The target is the bacterial protein-export protein SecB.

Target sequence: MTNAPPPPQNPQPPQGQAPQQAPNAPLIMHGQYIKDMSFENPRAPQSLIEQTQPQLSLNVQVTNRQFDAKTFEVALSIEANAKTPKDEPLFMLELVYAGTVSIGEVPQEAYGPLLFIETPRLLFPFARAVVANATREAGFPPLNIAPVDFVALYRQQLEANGGKMPGIAGGPVGHA

Starting minibinder: GYAPPPYRFYPDGTVELTFRVEDEDGEPVEIELELSLEEAVELAERLAGLSPEEQLEVVREFKRRR

Structure prediction before any mutation:
Amino acid sequence: MTNAPPPPQNPQPPQGQAPQQAPNAPLIMHGQYIKDMSFENPRAPQSLIEQTQPQLSLNVQVTNRQFDAKTFEVALSIEANAKTPKDEPLFMLELVYAGTVSIGEVPQEAYGPLLFIETPRLLFPFARAVVANATREAGFPPLNIAPVDFVALYRQQLEANGGKMPGIAGGPVGHA
Amino acid sequence: GYAPPPYRFYPDGTVELTFRVEDEDGEPVEIELELSLEEAVELAERLAGLSPEEQLEVVREFKRRR
């Protein structure tokens, strides 16, 4: 008859609320999306008929922001600038490819590796496909960006930031 | 149509993925996989840029490997 949830005094567990097999999964990715994208071909059509080997400058960064106690957006930012050997632009591409994630019950030191290594490794193939398609549709040969070593990138960001990762509140960084 | 469905990471390195795709008859199909992180990355690389029908075949291939 009554299953009136006891009004909680602090020590009483809630009744009938959580499935007990709910995993203490460390991270759940809920969805992915293009958050921002721009492509510029400022010297078209001349840029499309040049047949020199382009010089490519590529910058990849991982950032995140927190929405609530356990929900984050992880963003993979890719900037690609292609120029001729004479330093004339061919194209400029900026992509922010993001996913929304929830972190479960994990030690604080696991947050960094989950957000800056594991999540970007799964985002990257899709972001790479967006880049290749954008360059192809713009009239260039598709740009297939090389694989990124996110462990190395994470270590670089840690060292540059004194052992702390930007956007992760109060936590020690992971050692993976 | 290239974003993967939700997935979960676990401390032992297991990744659970749930794919909701349409089969060749247009019927929705839900396929659950348990992969290592490296296998999940491989799967993502295979899926990126594919049509939903092609993605279904790749996902079924990975399911059979398990």

All structures and effects described here come from a structural model, so they are plausible predictions that no experiment has checked.

The first round combined Pro6Trp, Phe9Val and Leu37Asp in the binder, and the predicted effect was negative. Positions 6 and 9 lay in the binder's first strand and position 37 in its first helix. Neither the start nor the variant could be placed reliably on SecB, so no contacts explained the difference. The starting design remained the current lead.

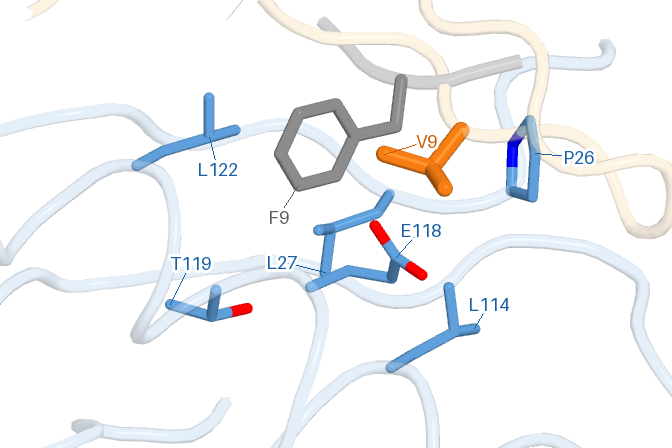
Phe9Val near SecB's Leu27, Thr119 and Leu122, with the old side chain in gray, the new one in orange and target residues in blue. The close-ups each come from a single predicted structure, whose polar contacts are dashed; only those that persist from model to model count as bonds in the text.

Pro6Ser and Tyr7Ala came next and were predicted to improve binding. The binder now took up a defined position: Ser6 rested against SecB's His30, while Ala7 packed against the target's Met29 and formed a backbone-to-backbone hydrogen bond with it. This is how neighbouring strands pair in a sheet. Proline lacks a backbone NH and restricts the chain, so its removal may have eased pairing, although neither mutation was tested alone. The variant became the current lead.

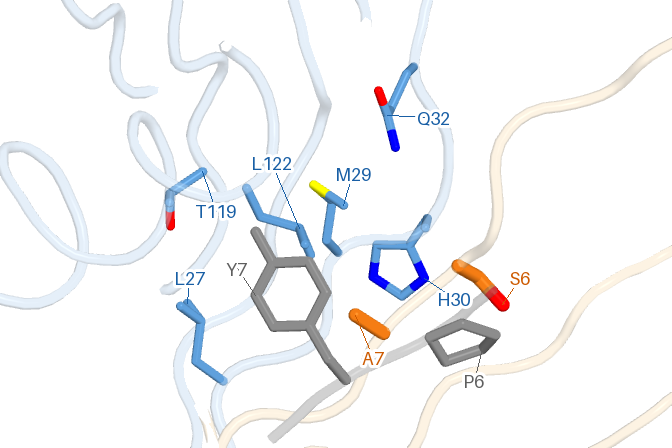
Tyr7Ala and Pro6Ser beside SecB's Met29, His30 and Gln32.

With Ser6Asn and Leu35Pro, the modelled interaction got weaker. Where Ser6 had packed against SecB's His30, Asn6 only grazed target residues 29 to 31. Position 35, in the binder's third strand, had no lasting contact with SecB in either form, but a proline there could have disturbed the binder's own sheet. Both mutations were dropped.

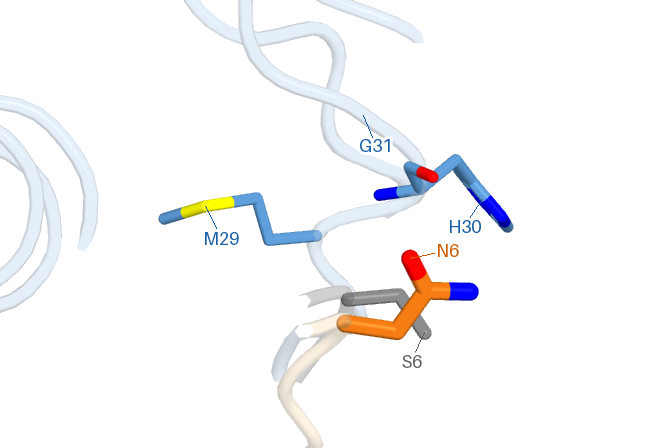
Ser6Asn next to SecB's Met29, His30 and Gly31.

Leu37Met and Glu38Asp, both in the binder's first helix, had a positive predicted effect. Leu37 had leaned on SecB's Glu118, whereas the flexible Met37 lay against Arg121 and Leu122 of the same target helix. Glu38 had found no steady partner, but the shorter Asp38 formed a salt bridge with the target's Arg121. Greasy packing beside a charge pair plausibly suited this mixed surface, and both mutations entered the current lead.

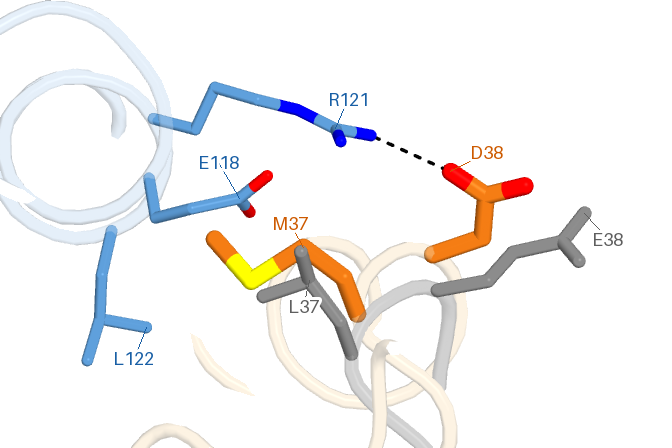
Leu37Met and Glu38Asp facing SecB's Glu118, Arg121 and Leu122.

The following round paired Pro5Phe with Ala7Tyr, restoring the original tyrosine, and the modelled interaction got stronger. Pro5 had only brushed SecB's Gln32, while Phe5 packed against the target's Phe126. Tyr7 kept the backbone bond and packing with SecB's Met29 and also reached its Leu122. The binder's Pro4 left the target's Gln32, but its Leu47 and Ala48 joined Phe5 around Phe126. The two rings appeared to extend the strand pairing into a hydrophobic cluster, and both were kept. The gain in the second round had therefore probably not required a small residue at position 7.

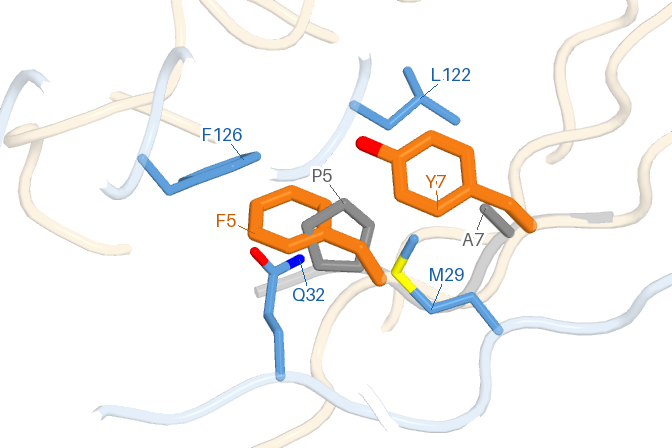
Ala7Tyr and Pro5Phe with SecB's Met29, Leu122 and Phe126.

Pro11His and Met37Tyr were predicted to impair binding severely. His11, in a loop, touched SecB's Pro26 just as Pro11 had. Tyr37 still packed on the target's Arg121 and Leu122 and added hydrogen bonding to Glu118, including its backbone. However, the binder's Phe9 lost its packing on SecB's Glu118 and Thr119, and its Tyr10 came away from the target's Pro26. The new bonds may have come at the cost of seating the strand, and the current lead stood.

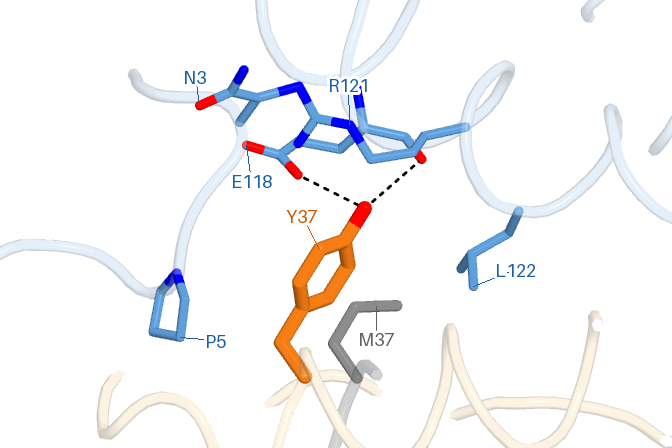
Met37Tyr alongside SecB's Glu118, Arg121 and Leu122.

For Ser6Asp with Tyr7Arg, the predicted effect was strongly negative. Position 6 hardly touched the target before or after. Arg7 preserved the tyrosine's contacts with SecB's Met29 and Leu122, and added hydrogen bonds to the target's Gln32 and the backbone of Leu122. The contacts alone did not explain the loss, though placing a charge among hydrophobic residues may have been costly. Neither mutation was retained.

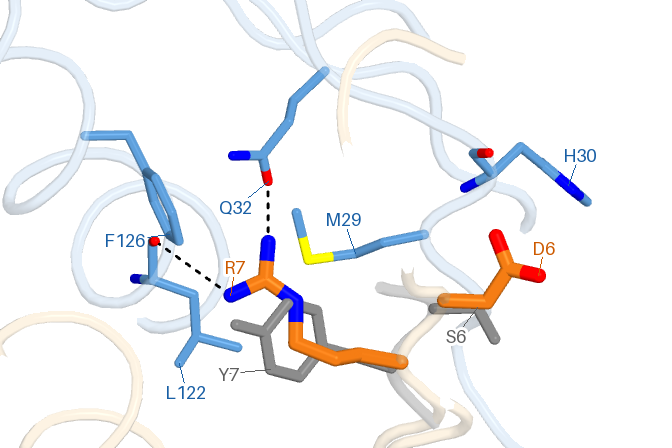
Tyr7Arg and Ser6Asp near SecB's Met29, His30, Gln32 and Leu122.

The modelled interaction also got much weaker with Glu45Phe and Ala48Leu, and the pair was discarded. In the current lead, Glu45 in the first helix packed on SecB's Pro125, and Ala48 in the following loop on its Phe126. The variant had no dependable binding position, perhaps because there was too little room for these bulky hydrophobic groups.

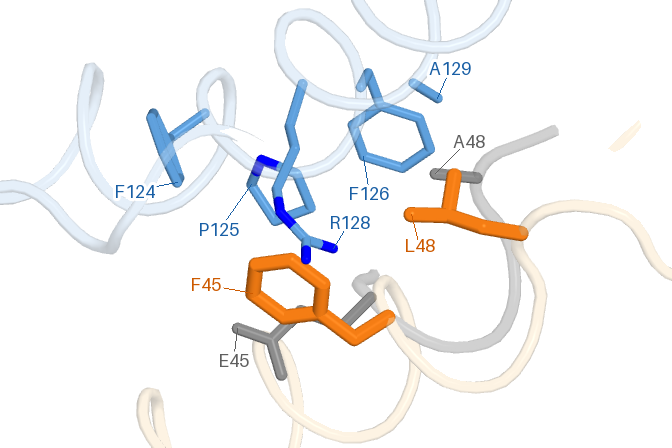
Glu45Phe and Ala48Leu opposite SecB's Pro125, Phe126 and Ala129.

Phe5Leu and Ala48Thr followed, with a large negative predicted effect. Both original residues had packed on SecB's Phe126. Leu5 merely skimmed the target's Met29 and His30, and Thr48 met its Ala129 instead. The binder's Leu47 also lost Phe126, and its Val41 lost SecB's Arg121. The breakup of the cluster around Phe126 was a likely cause, and the current lead was unchanged.

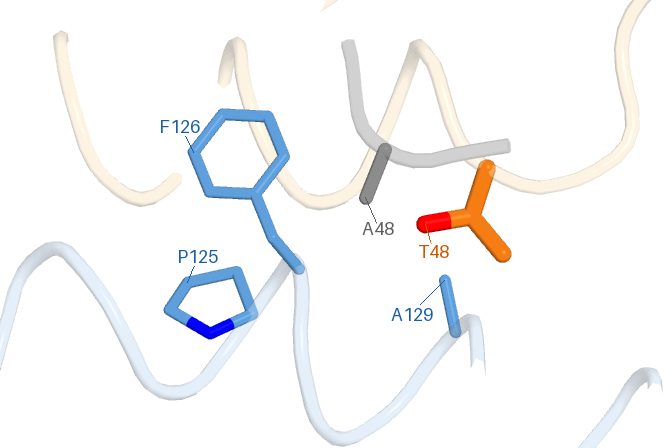
Ala48Thr by SecB's Pro125, Phe126 and Ala129.

Tyr2Asn together with Ala40Phe was predicted to impair binding. Position 2, near the binder's N-terminus, stayed at the fringe of the interface. In the helix, Ala40 had scarcely reached SecB's Leu122, while Phe40 packed on both Leu122 and Phe126, and the binder's Tyr7 gained a hydrogen bond to the target's Gln32. Yet the binder's Asp38 and Val41 both lost SecB's Arg121, and its Phe9 lost the target's Thr119. The added ring may have wedged the two helices apart, and the variant was set aside.

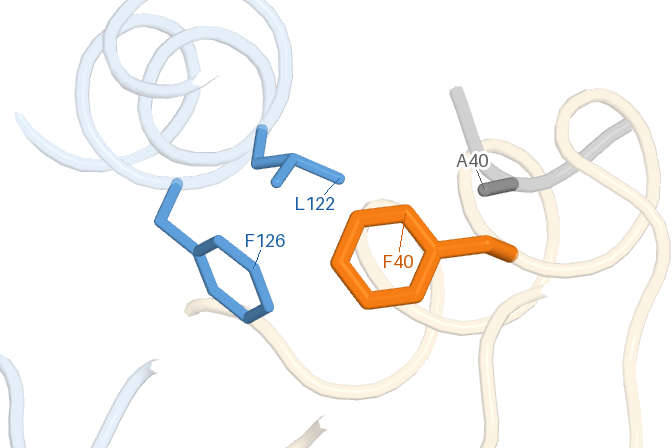
Ala40Phe facing SecB's Leu122 and Phe126.

Tyr7Arg was then combined with Tyr2Gln, and the modelled interaction got far weaker. Tyr2 had only grazed SecB's Gly31, whereas Tyr7 had held the target's Met29 and Leu122. The variant could not be docked with confidence and was dropped. Two large losses sharing Arg7 cast suspicion on that residue, although each involved a second mutation.

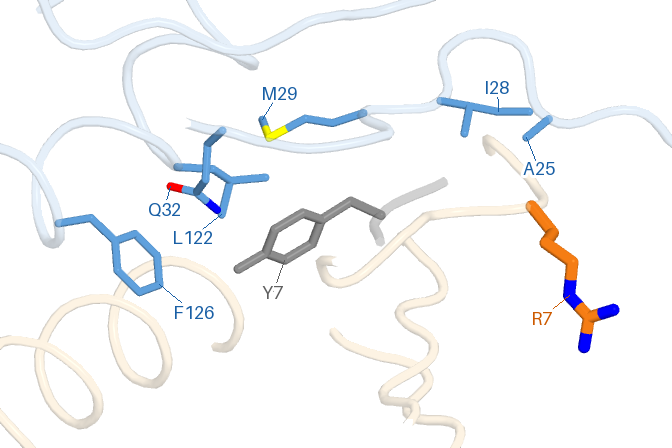
Tyr7Arg near SecB's Met29, Leu122 and Phe126, with the variant laid onto the earlier design's pose.

Val41Pro and Leu47Ala were predicted to impair binding sharply. Val41 had packed on SecB's Arg121 and Leu47 on its Phe126, and the variant found no reliable placement. Proline tends to break a helix and alanine offers far less hydrophobic surface than leucine, so either could have been responsible. Neither was carried forward.

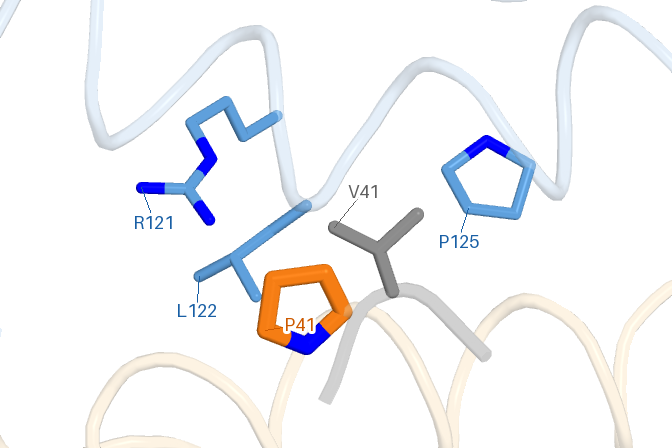
Val41Pro opposite SecB's Arg121, Leu122 and Pro125.

The next round brought Pro4Met, Phe9Tyr and Arg66Gln, and the predicted effect was positive. Position 4 in the first strand and position 66 at the C-terminus made no steady target contact before or after. Like Phe9, Tyr9 paired its backbone with SecB's Leu27 and packed on the target's Leu27 and Leu122. In place of packing on SecB's Glu118 and Thr119, it formed a hydrogen bond to Thr119. A hydroxyl meeting a polar partner at the edge of a greasy patch was the most visible explanation, though not an isolated one. All three mutations joined the current lead.

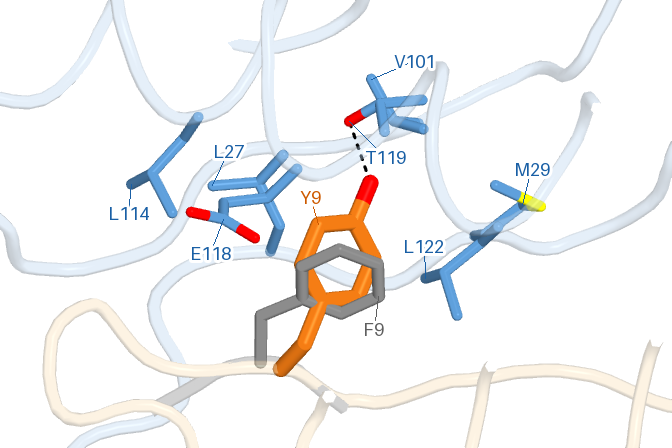
Phe9Tyr among SecB's Leu27, Glu118, Thr119 and Leu122.

Arg8Phe with Met37Asn made the modelled interaction much weaker, and both were rejected. Arg8, in the first strand, had only lightly touched SecB's Leu27 and Ile28, while Met37 had packed on its Glu118 and Leu122. The variant had no well-defined position on the target. A short, polar asparagine probably could not replace the methionine's packing, though Phe8 may have contributed.

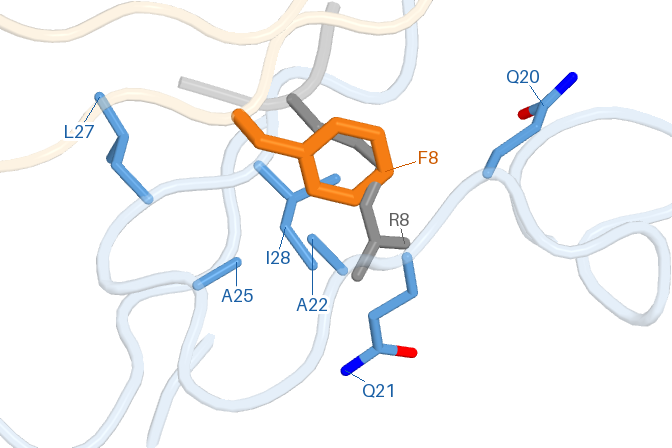
Arg8Phe near SecB's Ala25, Leu27 and Ile28.

Phe5Leu, this time alongside Met37Arg, had a strongly negative predicted effect. Leu5 did keep the contact with SecB's Phe126. Arg37 traded the methionine's packing for a salt bridge with the target's Glu118, while the binder's Tyr9 lost its bond to SecB's Thr119 and its Val41 lost the target's Arg121. The new charge pair apparently did not make up for these losses or for the missing ring, so the current lead stayed.

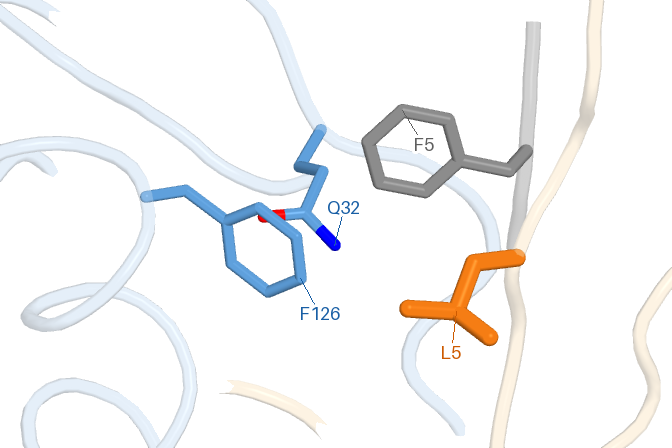
Phe5Leu beside SecB's Gln32 and Phe126.

Tyr7Phe and Ala40Leu were predicted to impair binding greatly. Phe7 kept its hold on SecB's Met29 but exchanged Leu122 for Gln32 and Phe126. Leu40 also packed on the target's Phe126, where Ala40 had only brushed Leu122. The whole binder shifted: its Tyr9 bonded to SecB's Glu118 instead of Thr119, its Tyr10 left the target's Pro26, and its Met37 left Leu122. New contacts from the binder's Val41 and Ala48 to SecB's Pro125 and Ala129 did not compensate. As with Phe40, extra bulk may have displaced the binder, and the pair was not kept.

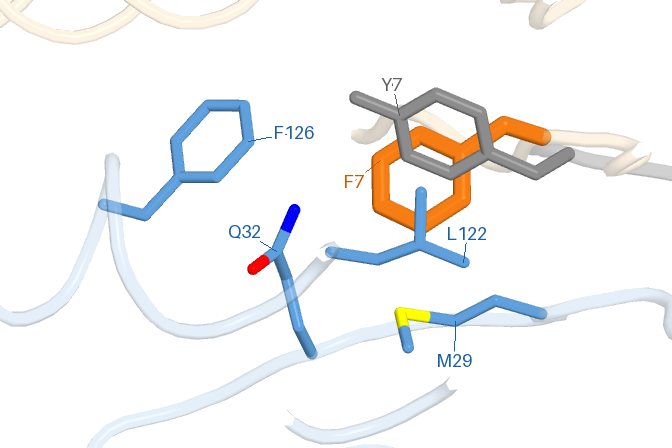
Tyr7Phe amid SecB's Met29, Gln32, Leu122 and Phe126.

With Arg8Met, Pro11Asn and Leu47Ile, the modelled interaction got far weaker. Met8 packed on SecB's Ala25 and Ile28, and Asn11 on its Pro26, where the old residues had made only glancing contacts. Ile47 met the target's Phe126 as leucine had. Meanwhile, the binder's Tyr9 moved onto SecB's Leu114, losing both Leu122 and the bond to Thr119. Peripheral gains seemed to have cost a central anchor, and the variant was dropped.

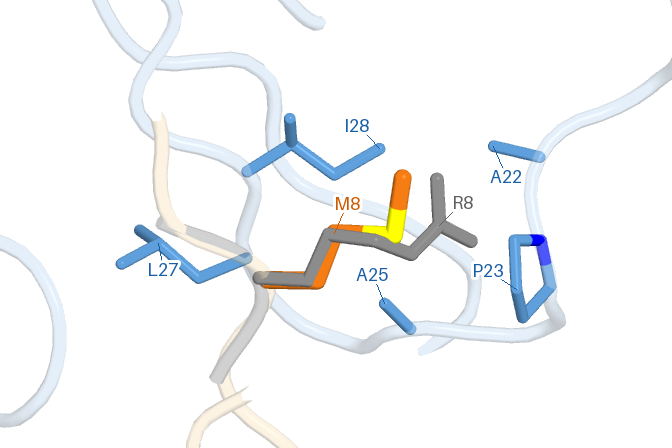
Arg8Met near SecB's Ala25, Leu27 and Ile28, with the old binder laid onto the new pose.

The best design overall was the one from the round that introduced Tyr9. It carried Pro4Met, Pro5Phe, Pro6Ser, Phe9Tyr, Leu37Met, Glu38Asp and Arg66Gln, had a confidently modelled interface, and was predicted to bind far better than the start.

Final minibinder: GYAMFSYRYYPDGTVELTFRVEDEDGEPVEIELELSMDEAVELAERLAGLSPEEQLEVVREFKRRQ

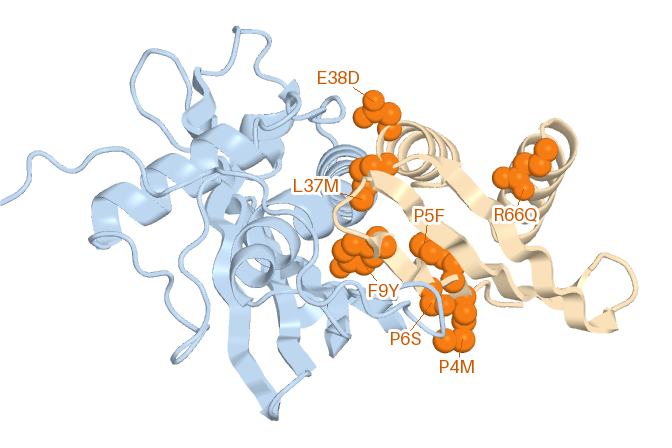
The final complex, with SecB in pale blue, the binder in pale orange and side chains that differ from the start as orange spheres.

Overall, the predictions favored a binder strand whose backbone paired with SecB's Leu27 and Met29 through positions 9 and 7, with aromatic side chains reaching the target's helix. Phe5 met SecB's Phe126, Tyr7 and Tyr9 shared its Leu122, and Tyr9 bonded to its Thr119. The binder's Tyr10 covered the target loop from Asn24 to Pro26.

On the binder's helix, they favored a flexible hydrophobic Met37 against SecB's Leu122, with an acidic Asp38 and a compact Val41 at its Arg121. The binder's Ala44, Glu45, Leu47 and Ala48 fitted around the target's Pro125 and Phe126.

They disfavored variants with larger residues at binder positions 40 or 48, leucine at 5, arginine at 7, polar or charged residues at 37, or new prolines at 35 or 41. Because mutations always came in groups, these preferences remained inferences. Added hydrogen bonds or packing did not pay off in the model when the strand's anchors or the contacts with SecB's Arg121 were given up in exchange.